Substitutions in an antibody Fv modelled against a beta-galactosidase domain

The starting design was a 240-residue antibody Fv, modelled on the C-terminal domain of a Streptomyces beta-galactosidase. All structures here were computed, and every judgment about binding rests on calculation, with no experiment behind it. Residues are numbered sequentially along each chain, not by an antibody convention.

Target sequence: MTGPYAGHRDVETAHRVTPDGTTLLFLLNHGARAAHLTAHAPAADLLTGKRVERGDALPLGPRSVAVLRLQ

Starting design: VH: QVQLQESGPGLVKPSETLSLTCTVSGGSISGIAYLDGWIRQPPGKGLEWIGSILSSGRTYYNPSLKSRVTISVDTSKNQFSLKMNSMTAADTAVYYCARGFAAINLDTGVVLRVIFLYWGQGTLVTVSS VL: QSALTQPPSVSGAPGQRVAISCTGSSAYIGADKYVHWYQQLPRTAPKLLIYGSNSRESGVPDRFSGSQSGTSASLVITGLQPEDEADYFCQSFDSSVGVAVFGTGTKVTVL

Structure prediction before any mutation:
């Protein structure tokens, strides 16, 4: 597995490009422990509005899903 | 691009069952975070969520409507559907299908937060004798 | 009575500022409870405008902003334009019972 989040064994990633050219990033943590990700691009969580910049901590709880709009 | 289109009758008699279908094009019906559903709007009034379905088949319903609503998915046709029994004049409304996304706890299956990103154009359903 | 209450209408002249409140209980607005805003232009479907209480959807002008404090959320339009005349709805979710709720709706009129 390659890609910016490939170092996290239990974290699955998926991308969808929307018609306006933005990308939705789906992060799924299948593990029993929190995943301590680092954001590789500016993004906003579609459900919480929380924003991250490249290099910011991006914690993903155990067995949790996040849906991010890449900025 | 993802597009949603409602189809079904525009006129339903009192006490009969409404049956509507939403066809999804430009994208798959399947997705772990997808929460597809139905929202209605009586003429001149606000929006009322009816219910939604995950790609797993798990359903969530407005408690005030739950006893007479069934939502289902047909992945082979890229469609999801609404059935609502015992229609009355108070059920006259524009019915929208919508694709939402959900934050989910994967262990419990509990949906924590939802948003509705893509909407169909809506279809008017009139309940009249 | 809806769990999310909005004023029925607000109005302003072009260029002015209008604000729309969305008030609920802590089941709907508060810590870890986020509010989304939808714009419904006349005779059209609603479309997402603000998500997560304060983030603009793609293509939404920066004259639209959202915020949340306590058990209330707010949508603000500055520099009001004629095309902003629409109905606006807030939306939240009560995860304890699995219920999505829309606010009562606000009609914005541009004078």
């Amino acid at each position: 597995m390659t890609g910016p989040y490939a170092g996290h064994r239990d974290v699955e990633t998926a991308h969808r490009v929307t018609p306006d050219g933005t990308t939705l990033l789906f992060l799924l943590n299948h593990g029993a422990r929190a995943a301590h990700l680092t954001a590789h691009a500016p993004a906003a969580d579609l459900l919480t509005g929380k924003r991250v910049e490249r290099g910011d901590a991006l914690p993903l709880g155990p067995r949790s899903v996040a849906v991010l709009r890449l900025q | 691009q993802v597009q949603l289109q409602e189809s079904g009758p525009g006129l339903v008699k009192p006490s009969e069952t409404l049956s509507l279908t939403c066809t999804v094009s430009g994208g798959s019906i399947s997705g772990i975070a997808y929460l597809d559903g139905w929202i209605r709007q009586p003429p001149g009034k606000g929006l009322e969520w009816i219910g939604s379905i995950l790609s797993s088949g798990r359903t969530y319903y407005n408690p005030s409507l739950k006893s007479r609503v069934t939502i289902s998915v047909d992945t082979s046709k890229n469609q999801f559907s609404l059935k609502m029994n015992s229609m009355t004049a108070a059920d006259t409304a524009v019915y929208y299908c919508a694709r939402g996304f959900a934050a989910i706890n994967l262990d419990t299956g509990v949906v924590l937060r939802v948003i509705f990103l893509y909407w169909g154009q809506g279809t008017l359903v009139t309940v009249s004798s | 009575q809806s769990a999310l209450t909005q004023p029925p209408s607000v109005s302003g002249a072009p260029g002015q500022r209008v604000a729309i409140s969305c008030t609920g209980s802590s089941a709907y607005i508060g810590a870890d409870k986020y509010v989304h805003w939808y714009q419904q232009l006349p005779r059209t479907a609603p479309k997402l405008l603000i998500y997560g209480s304060n983030s603009r959807e793609s293509g939404v002008p920066d004259r639209f902003s959202g915020s949340q404090s306590g058990t209330s959320a707010s949508l603000v339009i500055t520099g009001l334009q004629p095309e902003d005349e629409a109905d606006y709805f807030c939306q939240s979710f009560d995860s304890s019972v699995g219920v999505a709720v829309f606010g009562t709706g606000t009609k914005v009129t541009v004078l």

The Fv lay across several target strands and their adjoining loops. Heavy-chain CDR-H1 covered target F26 and L28 and hydrogen-bonded to R16. The long CDR-H3 stretched from target L24 and F26 to R63, S64 and V65, and also rested on L46, L47 and T48. The light chain met the target from A44 to G49, with polar links from CDR-L2 to R51, R69 and D20. Each candidate was built from, and compared with, the best design so far, called the working design.

The first candidate combined heavy-chain A102G with light-chain Y34G and was strongly disfavored by the calculation. A102 had only grazed target L47, V65 and V67, while Y34 had rested against T48. The candidate had no reliable pose. Glycine removes a side chain and loosens the backbone, which could have hurt either loop, and the two effects could not be separated.

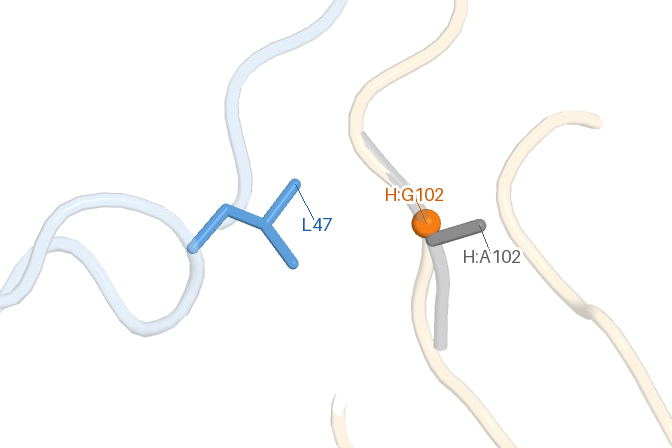
Heavy-chain A102G is shown near target L47, with the old side chain gray, the new one orange and target residues blue. Throughout, dashed lines are the polar contacts of just the one model drawn; the description keeps to bonds found in a majority of the models.

Light-chain Y34G was next paired with light-chain E57P, and the calculation strongly disfavored the pair. Besides removing the ring against target T48, this took away the salt bridge from E57 to target R69 and introduced a proline, which restricts backbone shape. No dependable placement emerged. Y34G was common to both candidates so far, making it a suspect without establishing its share.

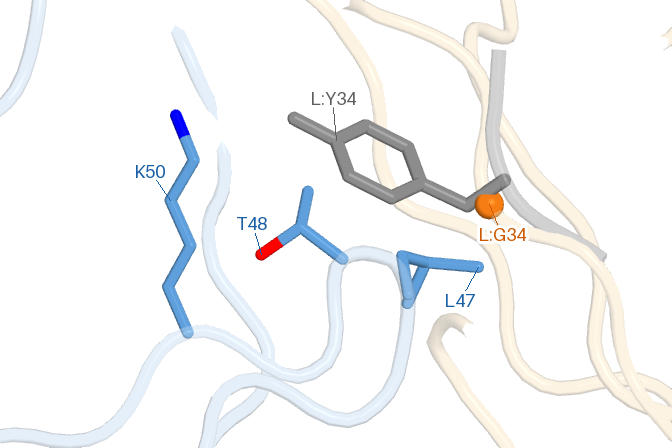
Light-chain Y34G is shown near target L47, T48 and K50, with the variant laid onto the earlier design's pose.

Heavy-chain I104V with heavy-chain L117R was disfavored. Both original residues had made only faint contact, I104 with target R63, S64 and V65, and L117 with target L24, L46 and R69. The new pose was uncertain. Valine offers less nonpolar surface, and arginine would bring positive charge near two leucines and another arginine, so either might have been responsible.

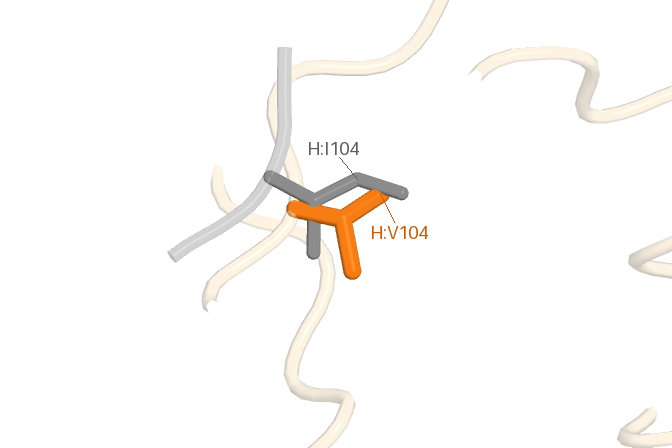
Heavy-chain I104V is shown with no target residue close enough to be drawn.

Heavy-chain Y118H left the calculation essentially indifferent. The tyrosine had brushed target T18 and P19, and the histidine held no consistent contact. This edge position seemed to contribute little, and the starting design remained the working design.

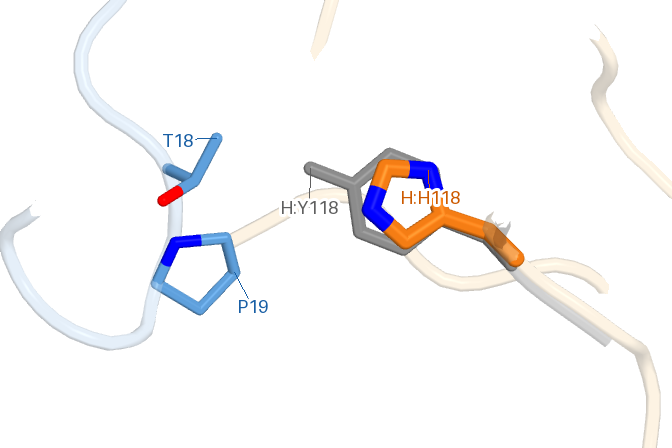
Heavy-chain Y118H is shown beside target T18 and P19.

Light-chain S55D came out strongly disfavored. The serine had hydrogen-bonded to the backbone of target G49 and to R51, whereas the aspartate variant could not be placed with confidence. An acid near an arginine can look attractive, but aspartate is larger than serine and normally cannot donate a hydrogen bond. The site probably depended on the small hydroxyl.

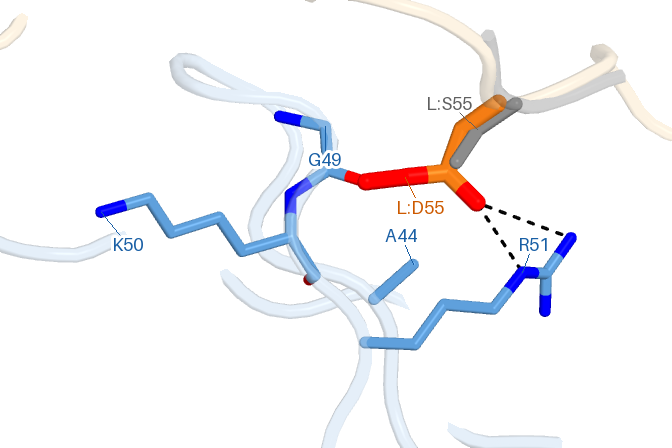
Light-chain S55D is shown among target A44, G49, K50 and R51.

Light-chain Y51F was favored by the calculation and became the working design. At this framework position, both rings lay against target A44, D45, L46 and G49. Elsewhere, heavy-chain I115 lost its contact with target L46. The contacts did not explain the gain, though the tyrosine hydroxyl had shown no hydrogen bond to the target, and removing it may have avoided burying an unpartnered polar group.

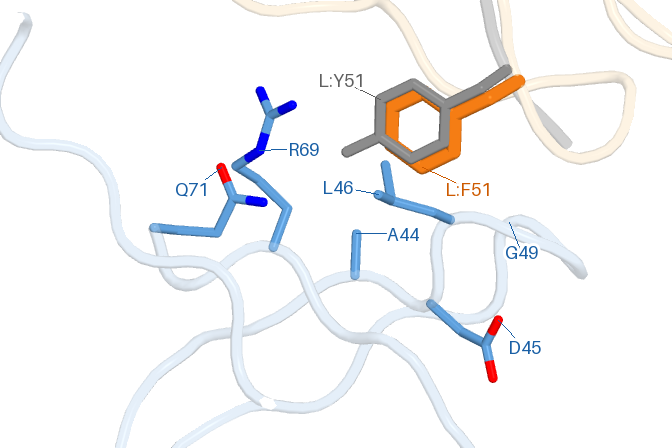
Light-chain Y51F is shown with target A44, D45, L46, G49, R69 and Q71.

With light-chain Y34H, the result was disfavored. Histidine still leaned on target T48, as tyrosine had, so no lost contact accounted for the difference. Its smaller, more polar ring may have covered that spot less well, a reading consistent with the earlier glycine candidates.

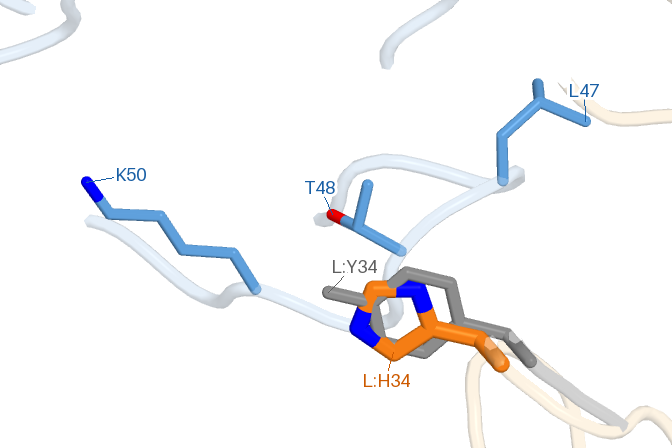
Light-chain Y34H is shown near target L47, T48 and K50.

Light-chain G52S was strongly disfavored by the calculation. The glycine had sat in light contact with the target stretch from L46 to G49, and serine left no trustworthy pose. There was perhaps no room for a side chain so near the target loop, or CDR-L2 needed a backbone shape that glycine adopts more easily.

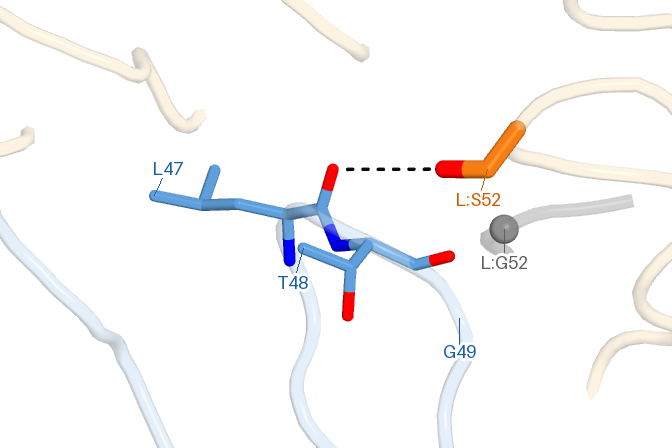
Light-chain G52S is shown beside target L47, T48 and G49.

Heavy-chain I115N was tried next, and the calculation disfavored it. Asparagine kept the isoleucine's contact with target L47 and added a hydrogen bond to the backbone of L46, while heavy-chain F101 gained contact with L46. The extra hydrogen bond apparently did not repay the cost of putting a polar amide against a leucine-rich patch.

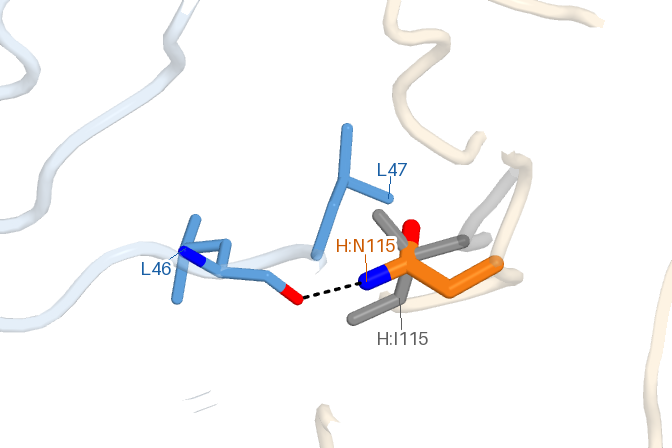
Heavy-chain I115N is shown against target L46 and L47.

Light-chain F51K proved strongly disfavored. The phenyl ring had covered target A44, D45, L46 and G49, and with lysine the model found no convincing pose. Although target D45 offered a possible charge partner, a flexible, charged side chain was probably a poor replacement for a flat nonpolar surface.

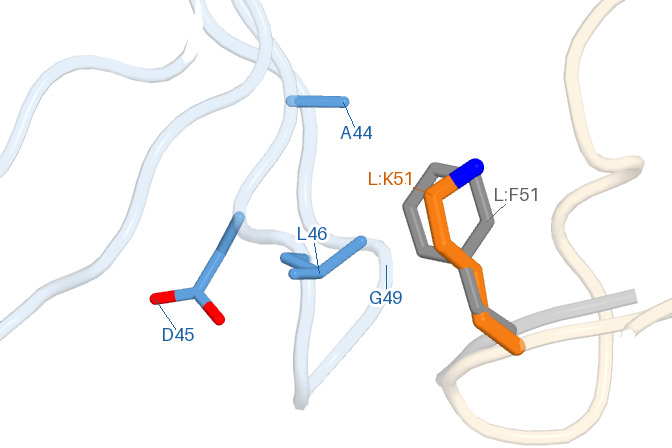
Light-chain F51K is shown with target A44, D45, L46 and G49.

Heavy-chain I115L together with the light-chain reversion F51Y was also strongly disfavored. Leucine touched target L46 as well as L47, and tyrosine retained the phenylalanine's contacts, so the contacts gave no explanation. The reversion undid an earlier gain, but the size of the drop suggested that leucine's different branching carried a cost too. I115L was not tested alone.

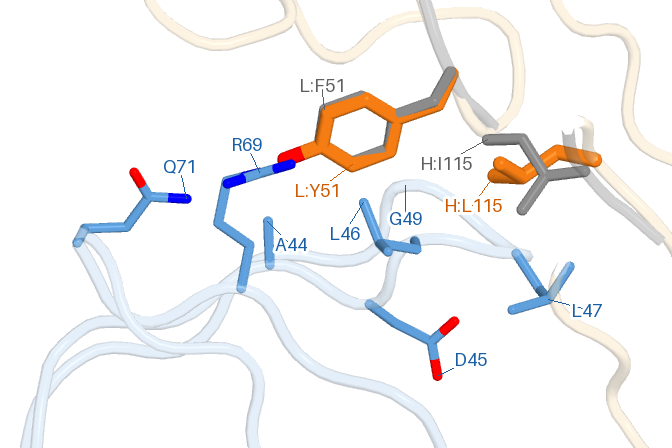
Light-chain F51Y and heavy-chain I115L are shown with target A44, D45, L46, L47, G49, R69 and Q71.

Heavy-chain D107I with heavy-chain Y118T was favored, and both substitutions entered the working design. Isoleucine gave up the aspartate's salt bridge to target R63 but stayed against that residue. Threonine had no lasting target contact, where tyrosine had skimmed T18. Heavy-chain F101 gained contact with target L46, while heavy-chain Q1 left target P19 and heavy-chain I104 lost a backbone hydrogen bond to target V65. Arginine has a nonpolar stem that isoleucine can cover, and exposed salt bridges often contribute little. That may explain the gain, although neither substitution was isolated.

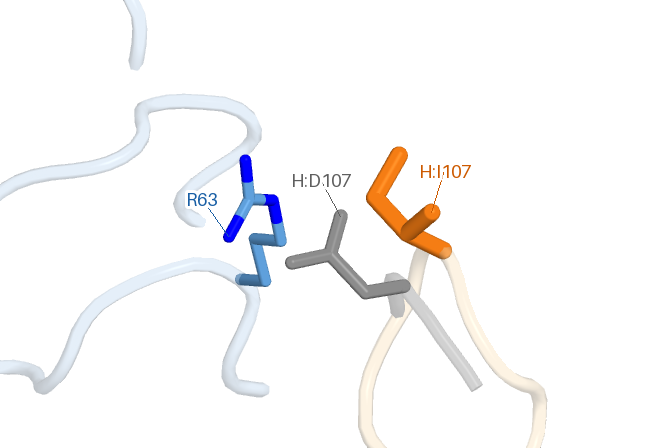
Heavy-chain D107I is shown beside target R63.

The calculation favored heavy-chain I104F, which was carried into the working design. Isoleucine had only skirted target R63, S64 and V65, whereas phenylalanine settled against V65. The larger side chain probably closed a gap over this nonpolar residue. That agreed with the earlier result for the smaller valine, although L117R had accompanied it.

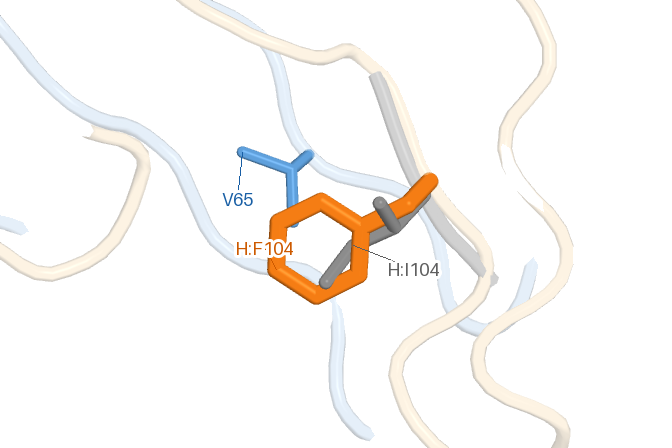
Heavy-chain I104F is shown next to target V65.

Light-chain E57Q was disfavored by the calculation. The salt bridge to target R69 became a hydrogen bond from a neutral side chain. Light-chain S58 gained a hydrogen bond to target D20, and heavy-chain F101 lost contact with target L46. Because glutamine is nearly the same size as glutamate, the negative charge was the likely missing ingredient. This salt bridge appeared to matter in a way that the one to target R63 had not.

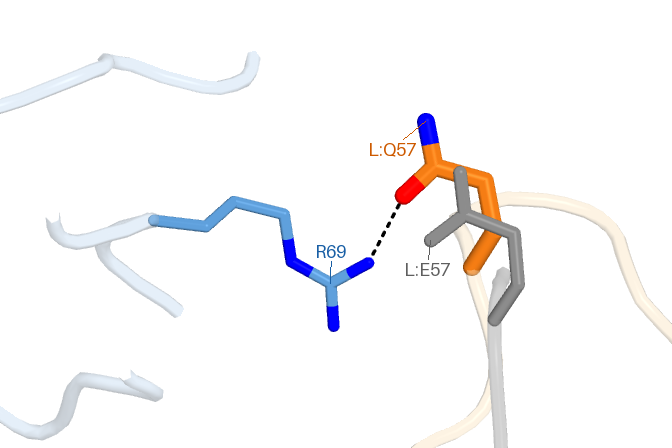
Light-chain E57Q is shown facing target R69.

Combining heavy-chain L106M with light-chain E57Q gave a strongly disfavored candidate. Methionine kept leucine's contacts with target L28, H30, R63 and V65 and its backbone hydrogen bond to R63, and also reached N29. Glutamine again hydrogen-bonded to target R69. Heavy-chain F104 gained a backbone hydrogen bond to target V65, heavy-chain I115 reached target L46, and light-chain F51 reached target R69. Despite these additions, the drop exceeded that for E57Q alone, suggesting that flexible methionine suited the site less well than compact leucine.

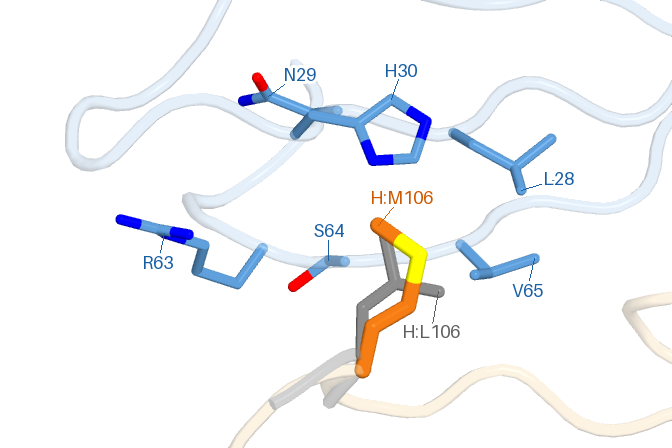
Heavy-chain L106M is shown with target L28, N29, H30, R63, S64 and V65.

The best design overall carried light-chain Y51F and heavy-chain I104F, D107I and Y118T. The calculation strongly favored it over the start, and its interface was predicted with confidence.

Final design: VH: QVQLQESGPGLVKPSETLSLTCTVSGGSISGIAYLDGWIRQPPGKGLEWIGSILSSGRTYYNPSLKSRVTISVDTSKNQFSLKMNSMTAADTAVYYCARGFAAFNLITGVVLRVIFLTWGQGTLVTVSS VL: QSALTQPPSVSGAPGQRVAISCTGSSAYIGADKYVHWYQQLPRTAPKLLIFGSNSRESGVPDRFSGSQSGTSASLVITGLQPEDEADYFCQSFDSSVGVAVFGTGTKVTVL

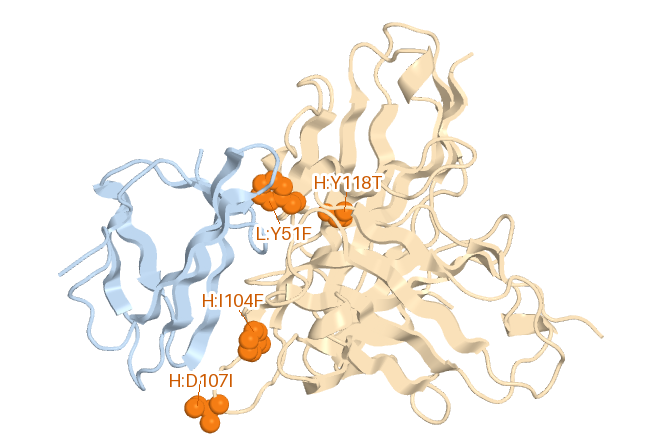
The whole final complex is shown with the target pale blue, the binder pale orange and the side chains that differ from the start as orange spheres.

For this target, the predictions favored broad nonpolar coverage by the heavy chain. Heavy-chain I32, A33 and F101, none of which was varied, covered target L24, F26, L28, L46 and V67. The preferred heavy-chain residues were phenylalanine at 104 over target V65, leucine at 106 between target L28 and R63, and isoleucine at 115 against target L47. Isoleucine at heavy-chain 107 against target R63 was favored alongside threonine at 118, a position that seemed to matter little. Heavy-chain R113 and light-chain H36, also unvaried, added cover at target L47.

On the light chain, the predictions favored tyrosine at 34 against target T48, phenylalanine at 51 over target A44, D45, L46 and G49, glycine at 52, serine at 55 for target G49 and R51, and glutamate at 57 for target R69. They argued against shrinking light-chain 34, enlarging 52, charging 51 or 55, neutralizing 57, or putting a polar amide at heavy-chain 115. Added contacts alone did not signal stronger predicted binding, which seemed to depend more on each side chain matching the shape and polarity of the surface beneath it.